# Minibinder swaps against a GCN5-related N-acetyltransferase

The target is a GCN5-related N-acetyltransferase from Acetivibrio thermocellus.

Target sequence: MIVLRDVAGSDESMYQALQSDLDLTDYLSRFCPYNSSVANYDTSKVCWFIIEEDTNCIGSIWLERDAQEPDTVILGIFISGKNSRGRGIGSYAIREAIRISKQRMPFRYVRLNVRRNNLRAIRCYEKCGFKVCGEGQKNAKNGAIIDYYRMIMKVED

Starting binder sequence: MIEELKELLEFLKAMRDDVDDILEYLEDERRELKQKIREIRKKKEKSKESKKIEERYKKKIEVVAEMETAAMKVYMTIVEAINIVEELLEKLQQ

All structures and binding outcomes here are computer predictions, not measurements.

## Round 1: L23Y/E27I/R31H

The starting design is the first template. On its first helix, L23 packs against target R123, E27 forms salt bridges with target R120 and R123, and R31 lies near the like-charged R120. Swapping in L23Y/E27I/R31H brings a large predicted loss, with no reliable bound pose. Removing an acid beside the target's arginines, or crowding R123 with tyrosine, may be responsible.

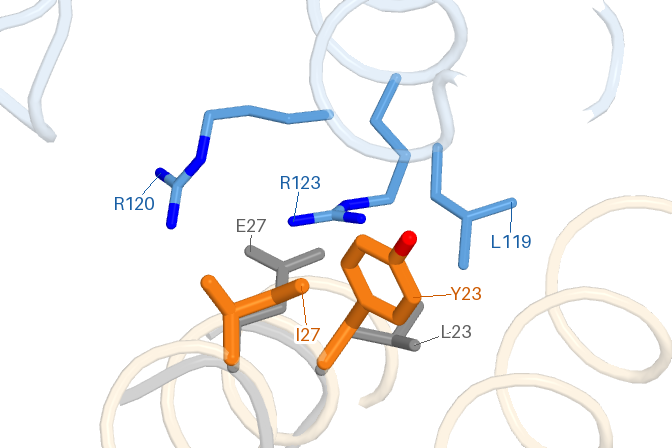
L23Y and E27I, overlaid on the template's pose near target L119, R120 and R123, with old side chains gray, new ones orange and target residues blue. Dashes in these pictures mark polar contacts in a single prediction; a bond that most other predictions lack is treated as absent in the text.

## Round 2: D20P/Y75D

Binder D20 pairs with target R123 and K127, while Y75, on the second helix, rests on R123 and hydrogen-bonds to target E126. D20P/Y75D is computed to be strongly unfavorable, and the model cannot place the binder with confidence. Proline probably disturbs the first helix, and aspartate would put a negative charge near E126.

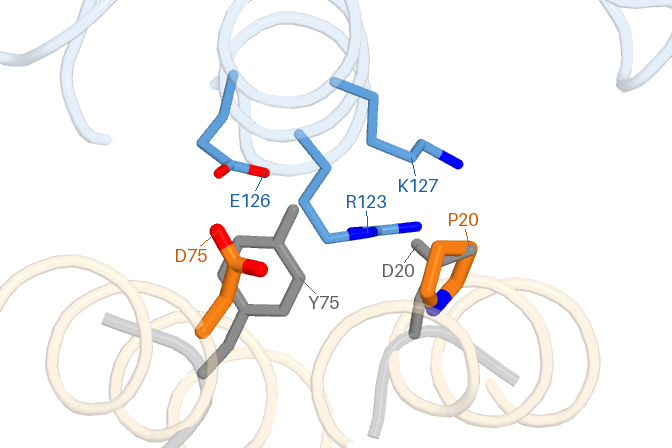
D20P and Y75D, overlaid on the template's pose near target R123, E126 and K127.

## Round 3: R16N/D28W

R16N replaces an arginine that packs and pairs with target E126, and D28W replaces an acid that only grazes target R120. The calculation heavily disfavors the pair and yields no dependable pose. Asparagine likely lacks the reach and charge to hold E126, though the bulky tryptophan could also contribute.

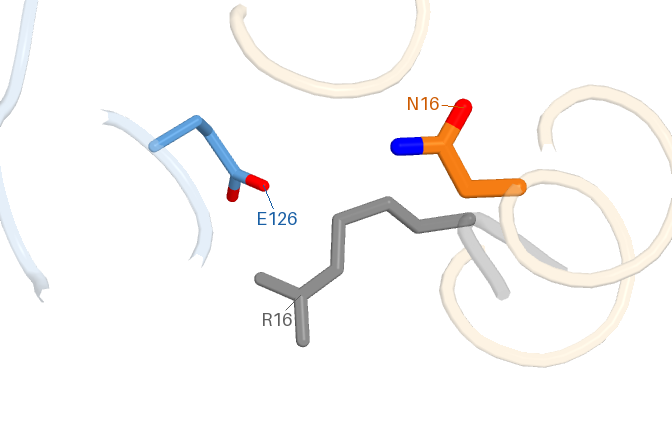
R16N beside target E126.

## Round 4: E68Q/Y75K/E86Y

Binder E68 brushes target L119, Y75 bridges target R123 and E126, and E86 forms a salt bridge with target K131. With E68Q/Y75K/E86Y, binding is predicted to be far weaker and the pose is uncertain. One plausible cause is lysine at 75, which trades a flat ring for a positive charge next to R123.

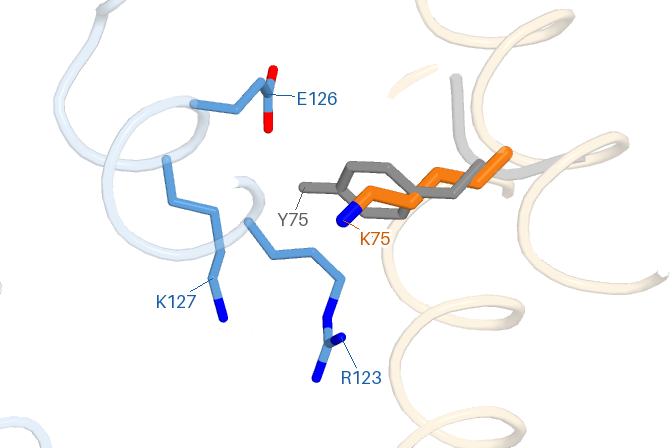
Y75K, overlaid on the template's pose near target R123, E126 and K127.

## Round 5: R31Y/R38Y/V79A

Binder R31 sits close to target R120, R38 has no lasting contact, and V79 packs on target E126. On swapping to R31Y/R38Y/V79A, the modelled interface improves, and this variant becomes the template.

Y31 leans on target R85, Y38 stays clear of the target, and A79 still touches E126. Binder Y75 gains a hydrogen bond to the backbone of target R123. Removing R31 may relieve charge repulsion, and the smaller alanine may let the second helix settle closer, but their effects cannot be separated.

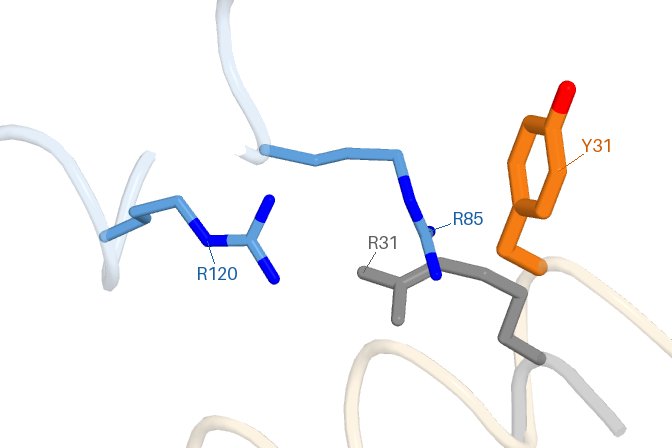
R31Y beside target R85 and R120.

## Round 6: E24R/Y75K

E24R reverses a charge that pairs with target R120 and R123. Y75K removes the ring that packs and hydrogen-bonds with target R123 and E126. The result is a large predicted loss, without a trustworthy pose. Both swaps bring positive charge to an arginine-rich surface, so repulsion is a likely factor.

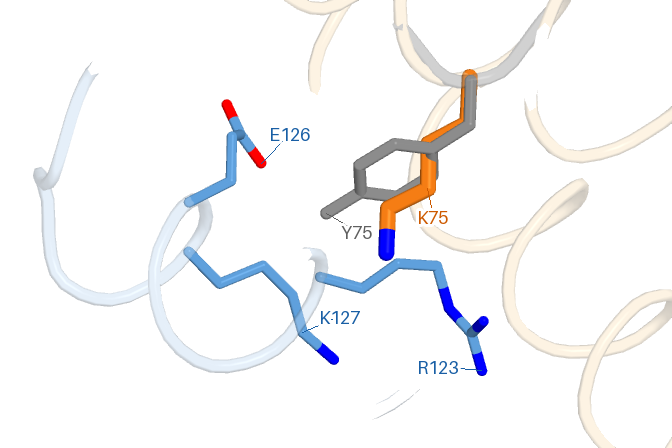
Y75K, overlaid on the template's pose near target R123, E126 and K127.

## Round 7: E68Q/M72F

Binder E68 lies at the edge of target L119, and M72 packs against target L119, I122 and R123. E68Q/M72F is computed to be unfavorable. Both new residues keep the same neighbors, and binder E87 gains a salt bridge to target K131, so the contacts do not explain the decline.

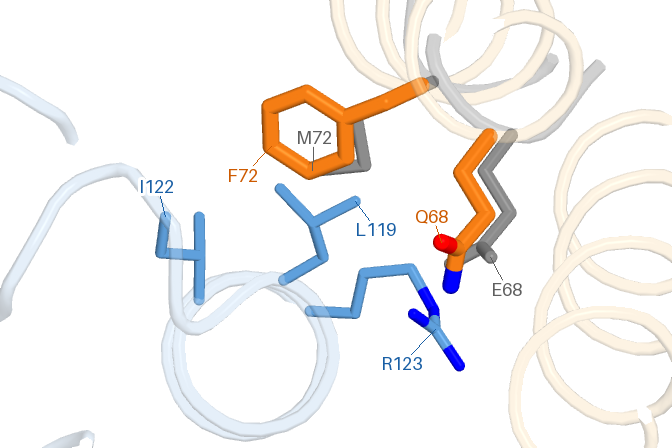
M72F and E68Q beside target L119, I122 and R123.

## Round 8: E27D/E32A/L33A

In the template, E27 rests on target R120, while E32 and L33 make no steady contact. E27D/E32A/L33A leaves predicted binding essentially unchanged, and the swaps are not kept. D27 forms salt bridges with target R85 and R120, and both alanines stay off the interface. A shorter acid appears adequate among these arginines.

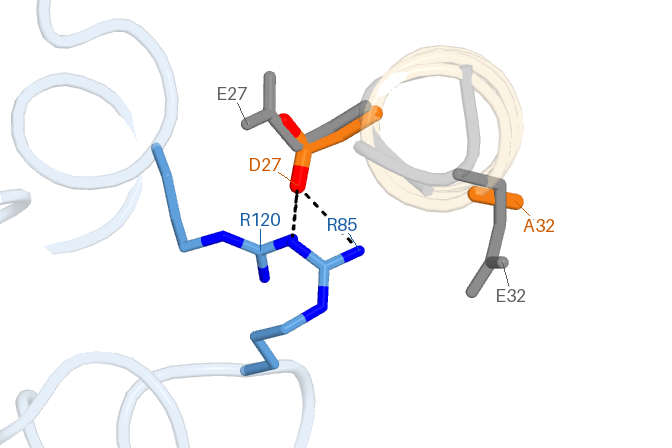
E27D and E32A beside target R85 and R120.

## Round 9: D21A/E24S/M72F

Binder D21 has no regular partner, E24 pairs with target R120 and R123, and M72 covers target L119, I122 and R123. The calculation is indifferent to D21A/E24S/M72F, so the template stands.

S24 hydrogen-bonds to R123, which may partly replace the lost salt bridges. F72 again packs where methionine does. Phenylalanine therefore seems tolerable in this combination, although neither round containing it shows an advantage.

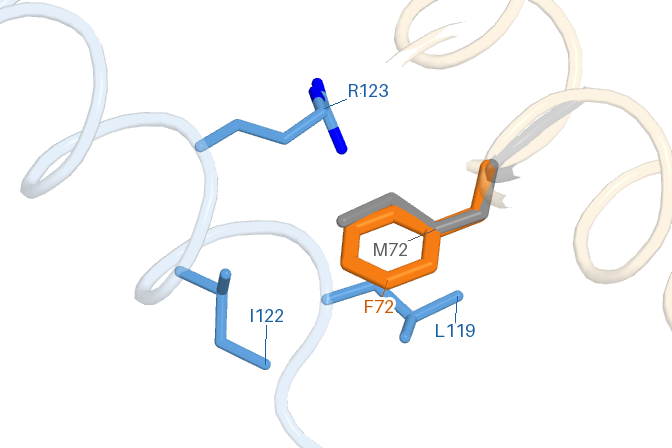
M72F beside target L119, I122 and R123.

## Round 10: E54I/L88Q

E54I/L88Q alters second-helix residues that have no persistent contact with the target. The modelled interface holds level, and the template is retained. Neither new side chain engages the target, which probably accounts for the flat result.

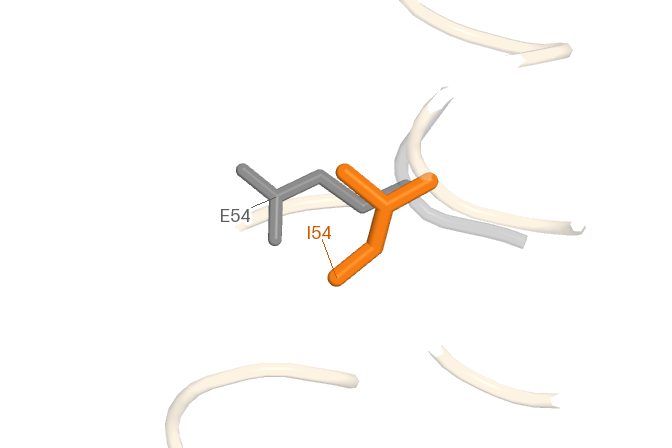
E54I, with no target residue near enough to draw.

## Round 11: K46E/I82K

Neither K46, in the binder's loop, nor I82, on its second helix, steadily touches the target. K46E/I82K gives a predicted gain and becomes the new template.

K82 forms a salt bridge with target E126, while E46 remains out of contact. Binder D20 gains packing on target K127, and binder R16 loses its packing on E126. The added charge pair is the likeliest explanation, though I82K is not tested alone.

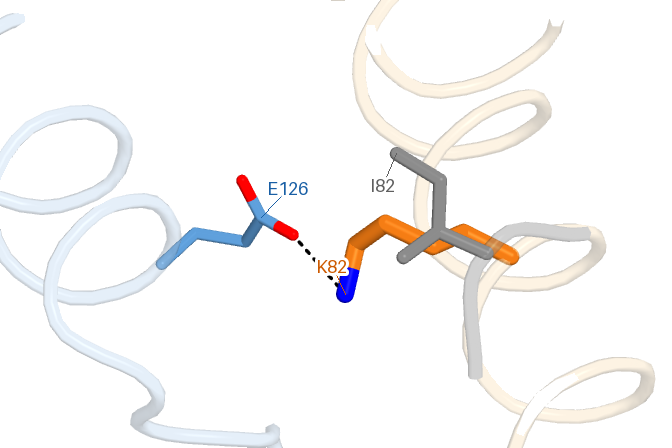
I82K beside target E126.

## Round 12: E24F/M76L/K82D

Binder E24 pairs with target R120 and R123, M76 packs on target I122 and Y149, and K82 pairs with target E126. After E24F/M76L/K82D, the modelled interface deteriorates sharply and no convincing pose remains.

Aspartate at 82 would turn attraction to E126 into repulsion. Phenylalanine at 24 can offer neither glutamate's charge nor serine's hydrogen bond. These swaps obscure whatever leucine does at 76.

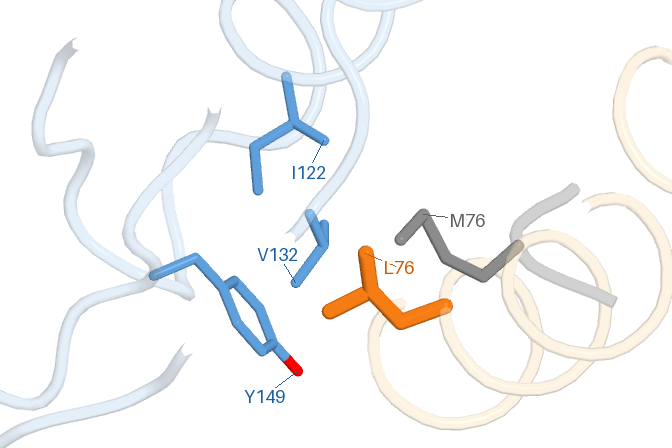
M76L beside target I122, V132 and Y149.

## Round 13: D20S/L23E

D20S removes the acid that pairs with target R123 and K127, and L23E replaces the leucine lying against R123. This variant is predicted to bind much more weakly.

S20 keeps a hydrogen bond to K127, and E23 both packs and pairs with R123. However, binder E24 loses its salt bridges to target R120 and R123, and binder R16 no longer packs on K127. The new acid may draw R123 away from its usual partners without making up for D20.

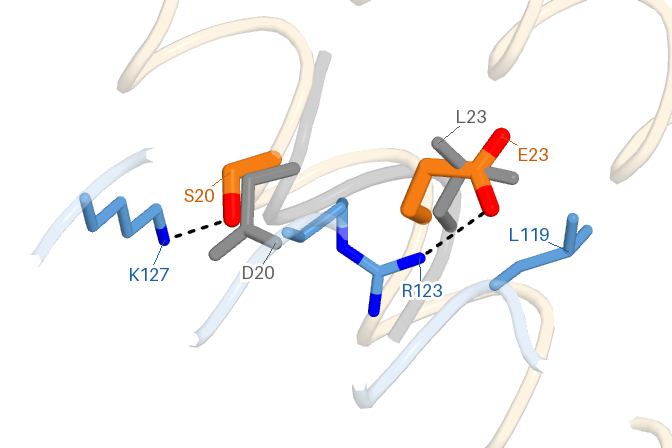
D20S and L23E beside target L119, R123 and K127.

## Round 14: Y31E/E86Q

Binder Y31 now only skims target R85, and E86 pairs with target K131. Y31E/E86Q is computed to be about neutral and is not carried forward.

E31 also skims R85, while Q86 lets go of K131. Binder D20 loses its packing on target K127, and binder D28 its salt bridge to R85. These contacts seem dispensable here, which suggests that the gain in round 5 depends little on the ring at 31.

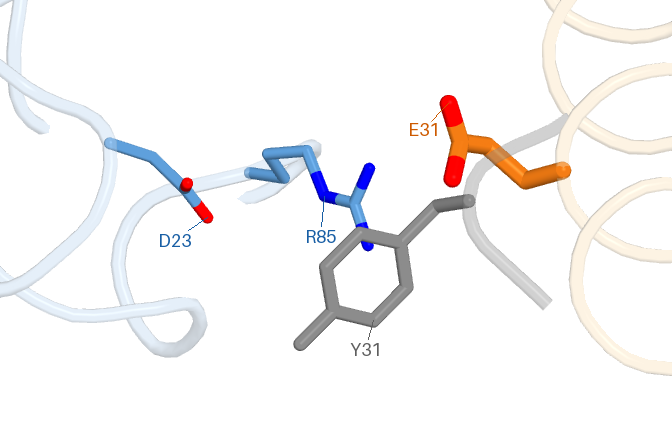
Y31E beside target D23 and R85.

## Round 15: D20E/R30M/Y75I

Binder D20 engages target R123 and K127, R30 has no stable contact, and Y75 spans target R123 and E126. D20E/R30M/Y75I is strongly disfavored by the calculation, which finds no credible pose. Isoleucine lacks tyrosine's flat face and hydroxyl, and glutamate may be too long for position 20 despite keeping the charge.

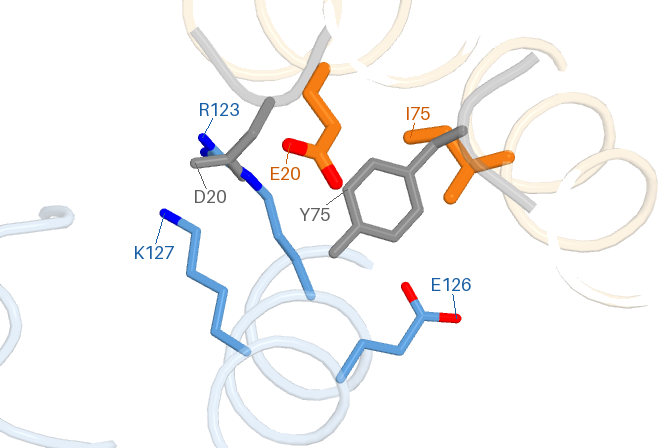
Y75I and D20E beside target R123, E126 and K127.

## The final design

The best design is the template from round 11, carrying R31Y/R38Y/K46E/V79A/I82K. It has a confidently modelled interface and is predicted to bind much more tightly than the start.

Final binder sequence: MIEELKELLEFLKAMRDDVDDILEYLEDERYELKQKIYEIRKKKEESKESKKIEERYKKKIEVVAEMETAAMKVYMTIAEAKNIVEELLEKLQQ

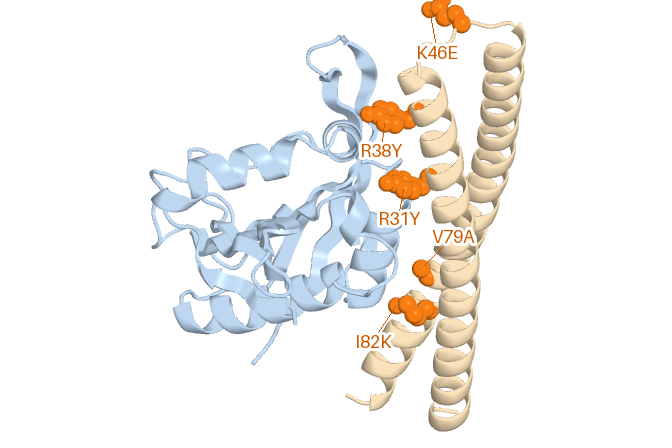
The final complex, with the target pale blue, the binder pale orange and side chains that differ from the start as orange spheres.

## What the predictions favor

The predictions favor a binder that matches the charges along the target helix from L119 to K127. Binder acids at 20, 24, 27 and 28 face a basic patch of target R85, R120, R123 and K127. Serine at 24 and aspartate at 27 appear tolerable. Target E126 calls for the opposite charge, supplied by binder R16 and K82.

The modelled packing comes from binder L23 against target R123, M72 against L119, I122 and R123, and M76 against I122 and Y149. Binder Y75 both packs and hydrogen-bonds across target R123 and E126, with a small A79 beside it. Binder N83 and E86 reach target K131, though the charge at 86 seems optional.

Every variant that replaces binder D20, L23 or Y75 suffers a large predicted loss, so these are best kept, even though none is swapped alone. The calculations also argue against positive charge facing target R120 and R123, an acid facing target E126, and proline within the first helix.